The starting design is an antibody Fv that lies across strands and neighbouring loops of its target, a head-to-tail connector complex protein (the sequence used may be a single domain of it). All structures and binding effects described here come from computation, and none has been measured.

Target sequence: MSQWDEVVEVYSAVENTDGIYAKRDWTGPVLVLSSRASVQPDRNFEMRSPERDLAQERLHVYLPYTELVDDQHRVKWRGDWYEVDGPPDLWPYGSTRHTHLIIWRAKNG

Starting design: VH: QVQLQQPGTELVKPGASVKLSCKASGYTFNAALMHWVKQRPGQGLEWIGHIYLLKGKTNYNEKFKRMATLTVDKSSSTAYMQLSSLTSEDSAVYYCARPGPEPTSAMGYWGQGTSVTVSS VL: EIQMTQTTSSLSASLGDRVTISCRASQDMIITVNWYQQKPDGTVKLLIYYDDKLYSGVPSRFSGSGSGTDYSLTISNLEQEDIATYFCQQNTYPPYTFGGGTKLEIK

Co-folded model of the target and the binder:
């Protein structure tokens, strides 16, 4: 697995409890996991939706197996913030154990 | 200033249970991992497990899975580890530890440890 | 489970020396390795993360290196405060196992 040459940081919002309800606060996010990873463009998204590709960057992230990441997290990679798109795919067995994420951000900020 | 506060000592009888506390202060609780680490006298460090403080999801070293239970009380900013059915081999210092403010999942903050003595 | 082995359980060195502490993983998998210092009073501090990254506030005389199965911590210009036990840890695949420790004493 010598291709894991990137680093990604997975963050959670802070829950602010005000009475009965918890609110997510992204002004001071908390690091949950920092990991080596492989980060690759979503080539299928680029082919299927060229006009949406101009508005959105979508990436595949492969990292060592972990169950800590979910679709409510955000990912920081190379200084940019991305959202996790859907639940991660978990591959828990074999010498290639890994977790696969799809992450995205808007290109026009 | 961030502190993980643990009681200094616990004396317990063989076969009993103990619930160890780790209280966070000076830091935003609720969204990091809390790890627990065992060290027998004169021995190395053993990872027991961790708990994701926000969601309560746990992961255990199989060696400790039958005797350790990790929980969190968000309202008091306190993580707990319950150890069950203790024997003299469980006499050890037990640390809580978590990532610090740097962007790494490595354990940057450590409690001072609770010394548990199991004796008849 | 990945075992981390520190073959040298203790070593002695003189002030000002360069000291290297070794750590070996039991499997050739992509891992990240951390290094911790435990003082005689039990206080534990993180020194190195991601194999070779210096943690904030740690003196630059500490450095880490390694890849694959072989990792090391180097302390240059040894100081009295470096009397401690040093542990490696792999931090990728649970259980996040520690090495057995290397106790460093100053002659």
């Amino acid at each position: 697995m010598s291709q894991w040459d990137e680093v990604v940081e997975v963050y959670s919002a802070v829950e602010n409890t005000d009475g009965i309800y918890a609110k997510r606060d992204w002004t001071g996010p908390v690091l949950v996991l920092s990991s080596r990873a492989s980060v690759q463009p979503d080539r299928n998204f680029e082919m299927r939706s060229p006009e949406r590709d101009l508005a959105q960057e979508r990436l595949h992230v492969y990292l060592p197996y972990t169950e800590l990441v979910d679709d409510q997290h955000r990912v920081k990679w190379r200084g940019d913030w991305y959202e996790v798109d859907g639940p991660p795919d978990l591959w828990p067995y074999g010498s290639t154990r890994h977790t696969h994420l799809i992450i995205w951000r808007a290109k026009n900020g | 200033q961030v502190q993980l506060q643990q009681p200094g000592t616990e004396l317990v009888k063989p076969g009993a249970s103990v619930k160890l506390s780790c209280k966070a202060s000076g830091y935003t609780f609720n969204a990091a991992l809390m790890h627990w680490v065992k060290q027998r006298p004169g021995q190395g460090l053993e990872w027991i497990g961790h708990i994701y403080l926000l969601k309560g999801k746990t992961n255990y070293n199989e060696k400790f899975k039958r005797m350790a239970t990790l929980t969190v009380d968000k309202s008091s900013s306190t993580a707990y580890m319950q150890l069950s059915s203790l024997t003299s081999e469980d006499s050890a210092v037990y640390y809580c530890a978590r990532p610090g403010p740097e962007p790494t999942s490595a354990m940057g903050y450590w409690g001072q440890g609770t010394s548990v003595t199991v004796s008849s | 489970e990945i075992q981390m082995t520190q073959t040298t359980s203790s070593l002695s060195a003189s002030l000002g020396d360069r000291v290297t502490i070794s750590c070996r993983a039991s499997q050739d998998m992509i891992i990240t390795v951390n290094w911790y210092q435990q003082k005689p009073d039990g206080t534990v501090k993180l020194l190195i993360y991601y194999d070779d990254k210096l943690y904030s506030g740690v003196p630059s005389r500490f450095s880490g290196s390694g890849s694959g199965t072989d990792y090391s911590l180097t302390i240059s210009n040894l100081e009295q405060e470096d009397i401690a036990t040093y542990f490696c840890q792999q931090n990728t695949y649970p259980p996040y196992t520690f090495g057995g420790g290397t106790k460093l004493e100053i002659k």

Numbering runs sequentially along each chain, and residues marked heavy or light belong to the antibody. On one side of the interface, heavy T28, A31, L33 and L54 rest against target V14, V30, L68 and E15, respectively. Heavy Y52 lies on target V32 and H73 and hydrogen-bonds to S12 and H73. Heavy K55 and K57 form salt bridges with target D70 and E67, although the former also sits near the like charge of target R24.

On the other side, light I30, T32 and D51 gather around target R36, with the aspartate forming a salt bridge and the isoleucine also reaching target W4. Light Y50 covers target V7 and S34 and hydrogen-bonds to the serine, while light Y93 leans on target P64. This design is the current lead until a mutant outranks it.

Incorporating heavy L33F and light D51T is predicted to reduce affinity. The leucine of CDR-H1 sits against target L68, and the aspartate of CDR-L2 pairs with target R36. The mutant has no reliable modelled placement, so its new contacts are unknown. A rigid ring may crowd the leucine contact, and threonine cannot form a salt bridge, but the effects of the two swaps cannot be separated.

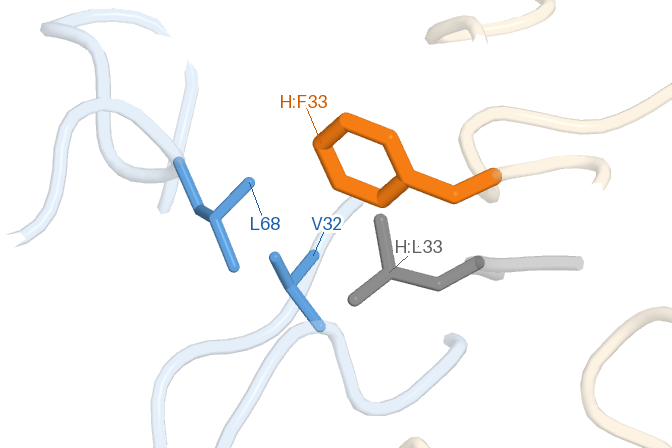
Heavy L33F beside target V32 and L68, with the old side chain gray, the new one orange and target residues blue, as in every close-up. Throughout, dashed lines are the polar contacts of just the one model drawn; the description keeps to bonds found in a majority of the models.

Benchmarked against the current lead, the heavy Y52K mutant ranks lower for predicted binding. This CDR-H2 tyrosine offers a flat face to target V32 and H73 as well as hydrogen bonds to S12 and H73. The lysine version cannot be placed with confidence. A flexible, charged chain is probably a poor substitute for the ring, even with acidic target residues nearby.

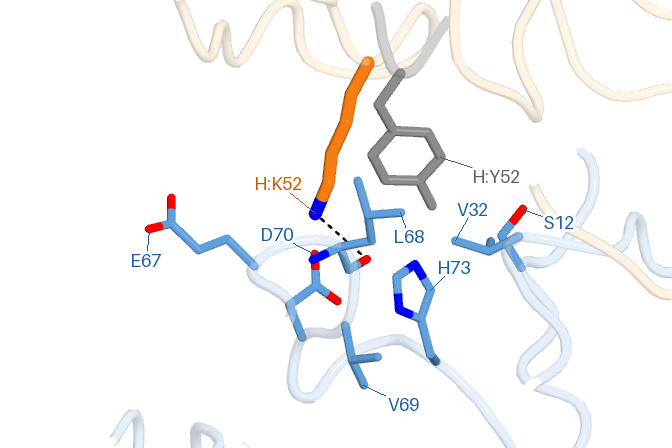
Heavy Y52K among target S12, V32, E67, L68, D70 and H73.

With light Y93D, predicted binding goes down. The tyrosine, in CDR-L3, rests on target P64, and aromatic rings generally make good partners for proline. Aspartate is short and costly to strip of water, which may be why no dependable complex emerges.

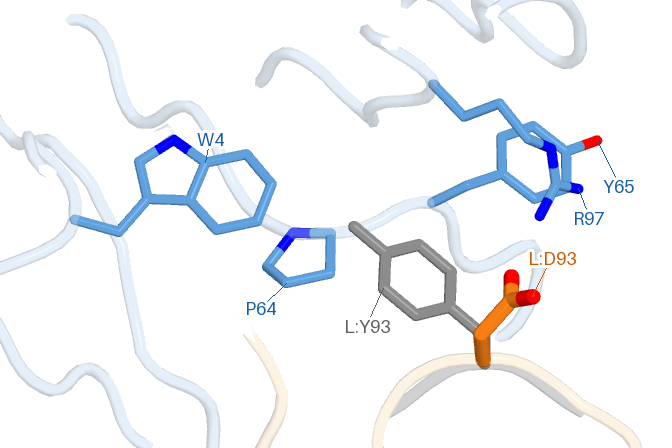
Light Y93D, laid onto the earlier design's pose, with target W4, P64, Y65 and R97.

Introducing heavy N30Y and heavy T104F is expected to lower affinity. The CDR-H1 asparagine has no consistent partner at this stage, and the CDR-H3 threonine only grazes target L31 and S34. The mutant's position on the target is uncertain, and such sparse contacts do not explain the loss. Either ring may be too large for its site.

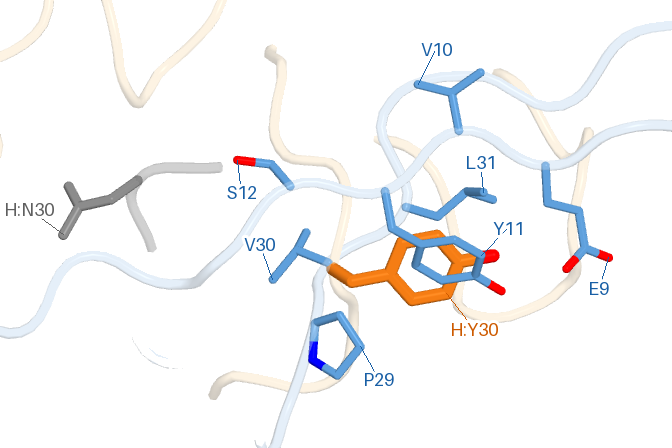
Heavy N30Y, laid onto the earlier design's pose, near target Y11, S12, P29, V30 and L31.

Set against the current lead, the heavy Y52E mutant ranks lower for computed binding. Glutamate could in principle accept hydrogen bonds from target S12 or H73, but it has no ring to lay on V32, and the model finds no convincing arrangement. Since both charges fare poorly here, the likely need is for tyrosine's uncharged, aromatic bulk.

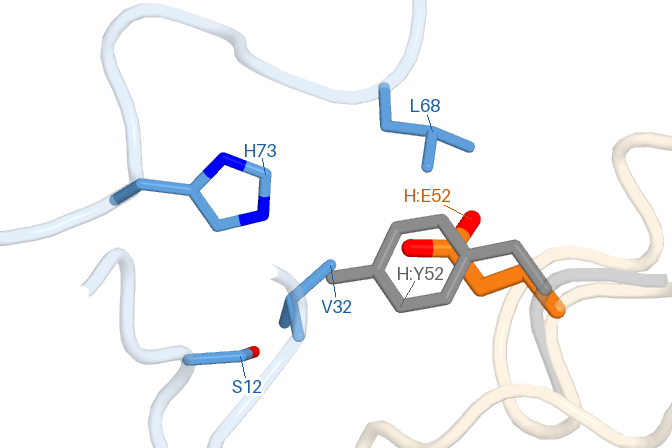
Heavy Y52E, laid onto the earlier design's pose, with target S12, V32, L68 and H73.

With heavy L54Q, predicted binding goes up. The CDR-H2 leucine lies against target E15, a nonpolar side chain beside a charged one. Glutamine instead hydrogen-bonds to target S12, and its amide plausibly suits this polar stretch of strand better. Across the interface, light Y93 also gains a hydrogen bond to target W4. The swap is kept, and this mutant becomes the current lead.

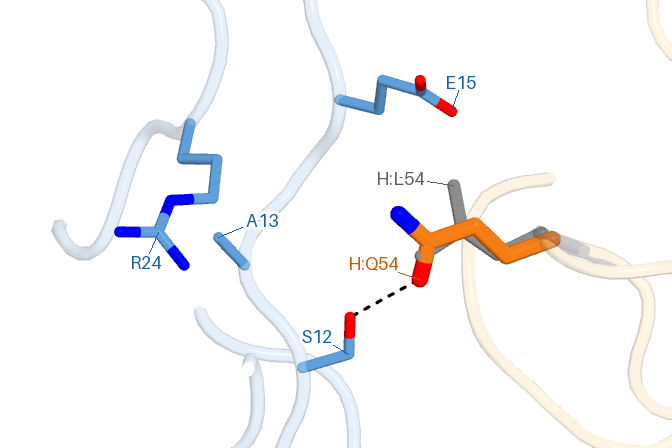
Heavy L54Q with target S12, A13, E15 and R24.

Incorporating heavy A31S and heavy L53P is predicted to reduce affinity sharply. In the current lead, the alanine just brushes target S12, A13 and V30 through V32, while the leucine makes no lasting contact. No trustworthy pose results, and lost contacts offer little explanation. Proline may distort CDR-H2 between heavy Y52 and Q54, or the added hydroxyl may be poorly accommodated; neither swap is tested alone.

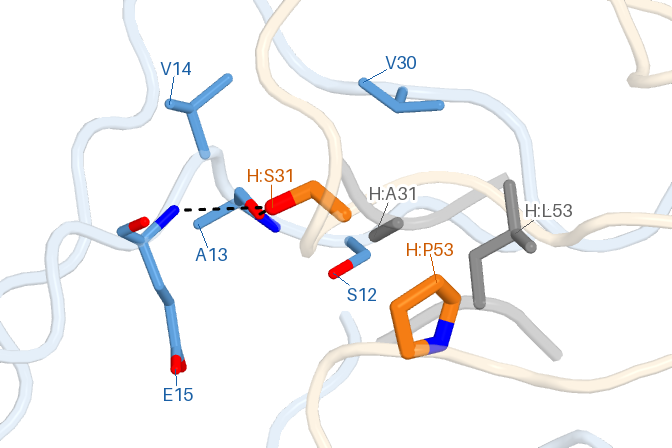
Heavy A31S and L53P near target S12, A13, V14, E15 and V30.

Benchmarked against the current lead, the heavy P103K mutant ranks far lower for predicted binding. The CDR-H3 proline sits against target E9, so a lysine could conceivably form a salt bridge, yet the mutant has no well-defined placement. Proline restricts the backbone, and its compact ring and hold on the loop's shape may matter more than an opposite charge.

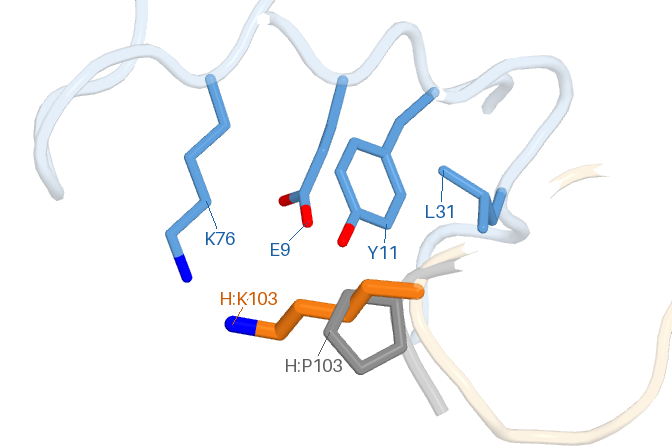
Heavy P103K with target E9, Y11, L31 and K76.

With light I30L, modelled binding falls steeply. The CDR-L1 isoleucine now contacts target S2, W4 and R36, whereas the leucine version cannot be positioned reliably. The two side chains share size and nonpolar character and differ in where they branch. Local shape may be responsible, but the contacts do not account for so large a change.

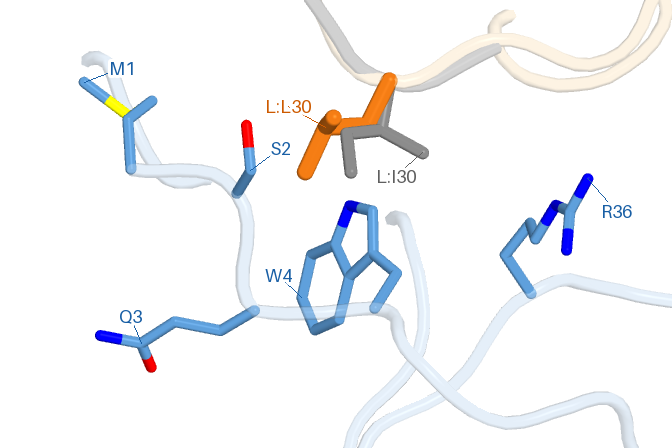
Light I30L, laid onto the earlier design's pose, with target S2, Q3, W4 and R36.

Introducing light Y93I is expected to weaken affinity greatly. The tyrosine in the current lead both covers target P64 and hydrogen-bonds to W4. Isoleucine is nonpolar but has neither a flat ring nor a hydroxyl, and the resulting complex is uncertain. Together with the aspartate mutant, this suggests that the site depends on tyrosine's shape and reach.

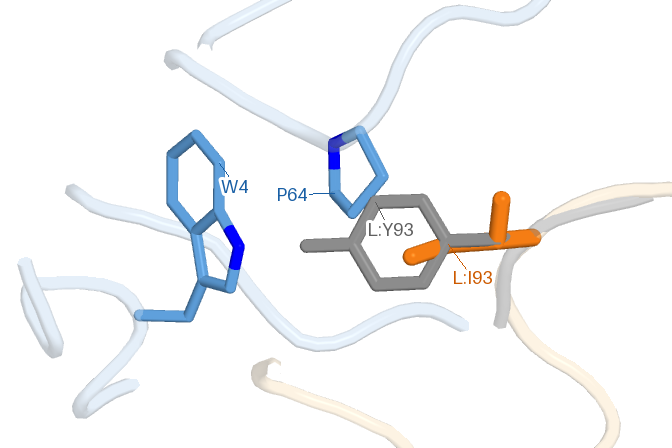
Light Y93I, laid onto the earlier design's pose, beside target W4 and P64.

Compared with the current lead, the heavy S105Y mutant ranks much lower for computed binding. This CDR-H3 serine hydrogen-bonds through its backbone to target S34, which brings the loop close to the strand. Tyrosine has the same backbone groups, but no credible pose is found for it. Its ring probably prevents that close approach.

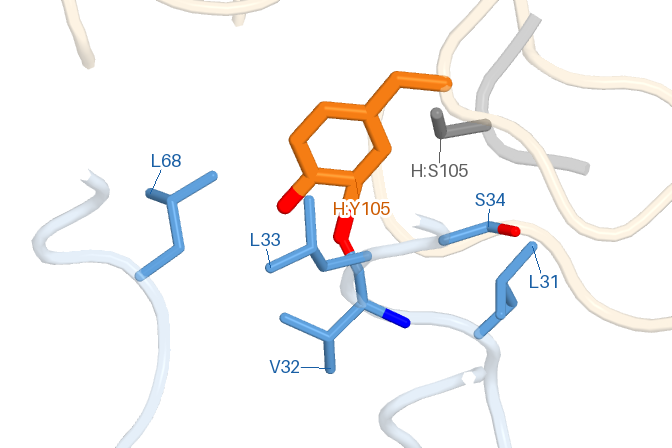
Heavy S105Y with target L31, V32, L33, S34 and L68.

With light Y50F, predicted binding goes up by a wide margin. The CDR-L2 tyrosine lies on target V7 and hydrogen-bonds to S34. Phenylalanine gives up that bond but spreads its contact over target V7, S34, S35 and R36. Removing the hydroxyl seems to let the ring settle along the strand, perhaps also avoiding the cost of burying a polar group. The gain comes even though heavy K57 stops packing against target E67 and light Y93 loses its hydrogen bond to target W4. This mutant becomes the current lead.

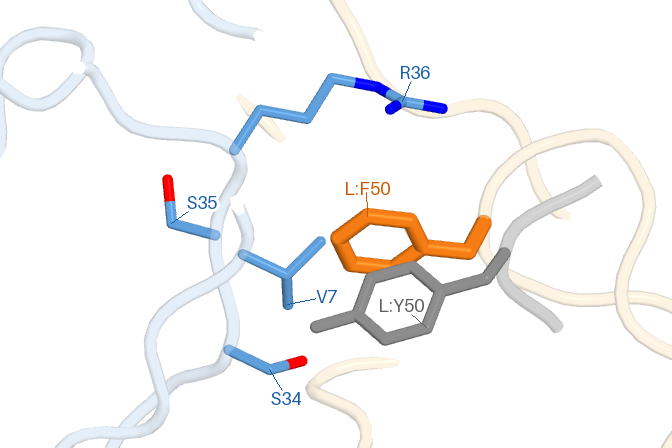
Light Y50F with target V7, S34, S35 and R36.

Incorporating light I30W and light I31E is predicted to boost affinity. Light I30 at this stage touches only target W4, while tryptophan extends across S2, Q3 and W4. Light I31 merely skims target R36, and the glutamate hydrogen-bonds to it through the backbone; its charge may also suit the arginine, though no salt bridge is seen. Light T32 loses its contact with target R36. Farther away, heavy F29 comes to rest on target L31, and heavy N30 meets target V30 and forms a backbone-to-backbone hydrogen bond with L31. The whole Fv may therefore be seated a little differently. Neither swap can be credited alone, and both pass into the current lead.

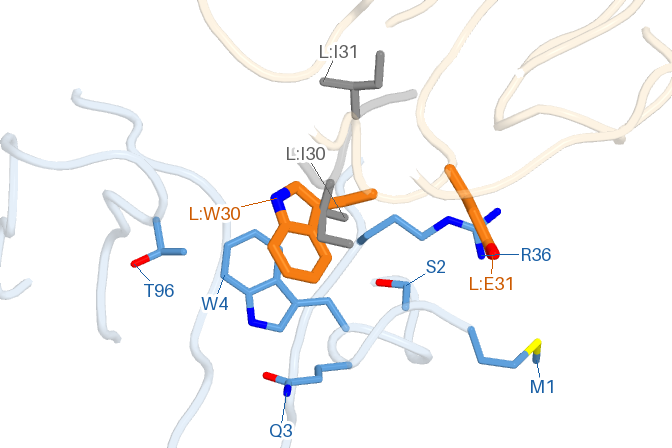
Light I30W and I31E with target S2, Q3, W4, R36 and T96.

Benchmarked against the current lead, the light F50N mutant ranks far lower for predicted binding. The phenylalanine spans target V7 and S34 through R36, and its backbone now hydrogen-bonds to R36. Asparagine yields no dependable placement. Being small and polar, it probably leaves that surface uncovered, consistent with the preference for phenylalanine over the more polar tyrosine.

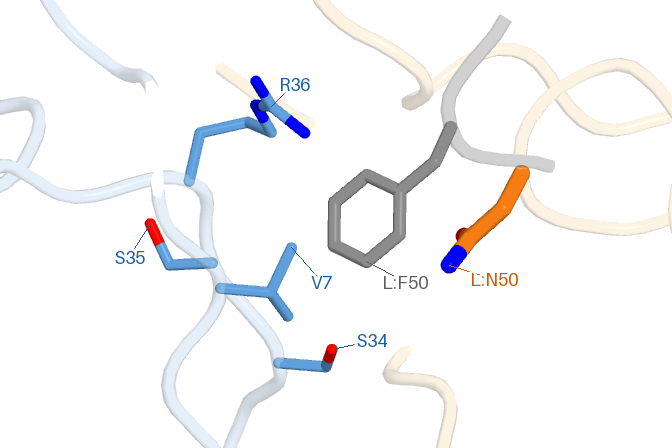
Light F50N with target V7, S34, S35 and R36.

With heavy T104W, computed binding drops sharply. The threonine still makes only glancing contact with target L31 and S34, and the tryptophan version cannot be located with any certainty. The earlier mutant carrying phenylalanine here also lost ground, albeit with a second swap. A lightly touching residue need not have free space around it, and this one probably has no room for a large ring.

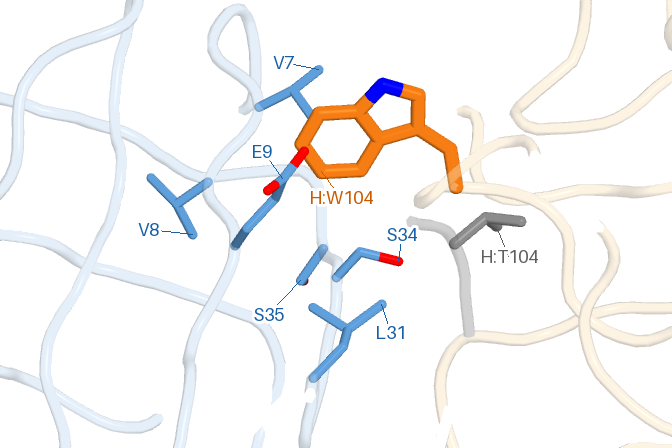
Heavy T104W with target V7, E9, L31, S34 and S35.

The best design overall carries heavy L54Q and light I30W, I31E and Y50F. It ranks far above the start for predicted binding, and its interface is modelled with confidence.

Final design: VH: QVQLQQPGTELVKPGASVKLSCKASGYTFNAALMHWVKQRPGQGLEWIGHIYLQKGKTNYNEKFKRMATLTVDKSSSTAYMQLSSLTSEDSAVYYCARPGPEPTSAMGYWGQGTSVTVSS VL: EIQMTQTTSSLSASLGDRVTISCRASQDMWETVNWYQQKPDGTVKLLIYFDDKLYSGVPSRFSGSGSGTDYSLTISNLEQEDIATYFCQQNTYPPYTFGGGTKLEIK

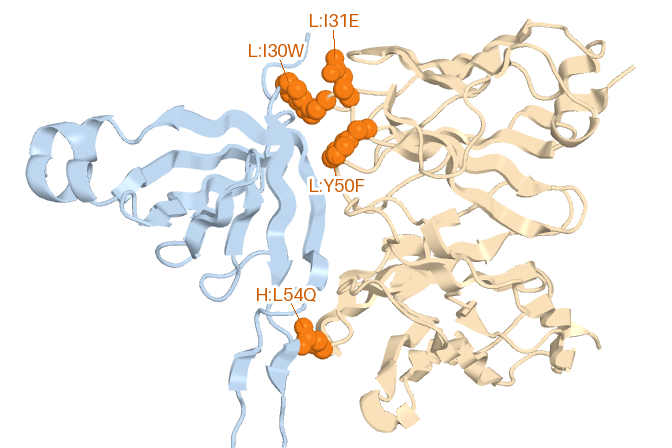
The whole final complex, with the target pale blue, the binder pale orange and side chains that differ from the start as orange spheres.

The predictions favor a binder that follows the target strand from V30 to R36 closely. Backbone hydrogen bonds run from heavy N30 and A32 to target L31, from heavy S105 to target S34, and from light E31 and F50 to target R36. CDR-H3 does best with compact residues, keeping heavy P103, T104 and S105.

Around that strand, the models favor aromatic rings in specific places: phenylalanine at light 50 over target V7 and S34 through R36, tyrosine at heavy 52 against target V32 and H73, and tyrosine at light 93 against target P64, Y65 and R97. Tryptophan at light 30 covers the target's N-terminal residues, though it is supported only in combination with light E31. The polar patch at target S12 and A13 suits the amide of heavy Q54, while heavy K55 retains its salt bridge to target D70 and heavy L33 its contact with target L68.

The changes to avoid, by these predictions, are charged or non-aromatic replacements for the rings at heavy 52 and light 50 and 93, leucine at light 30, lysine in place of heavy P103, and large side chains at heavy 104 and 105.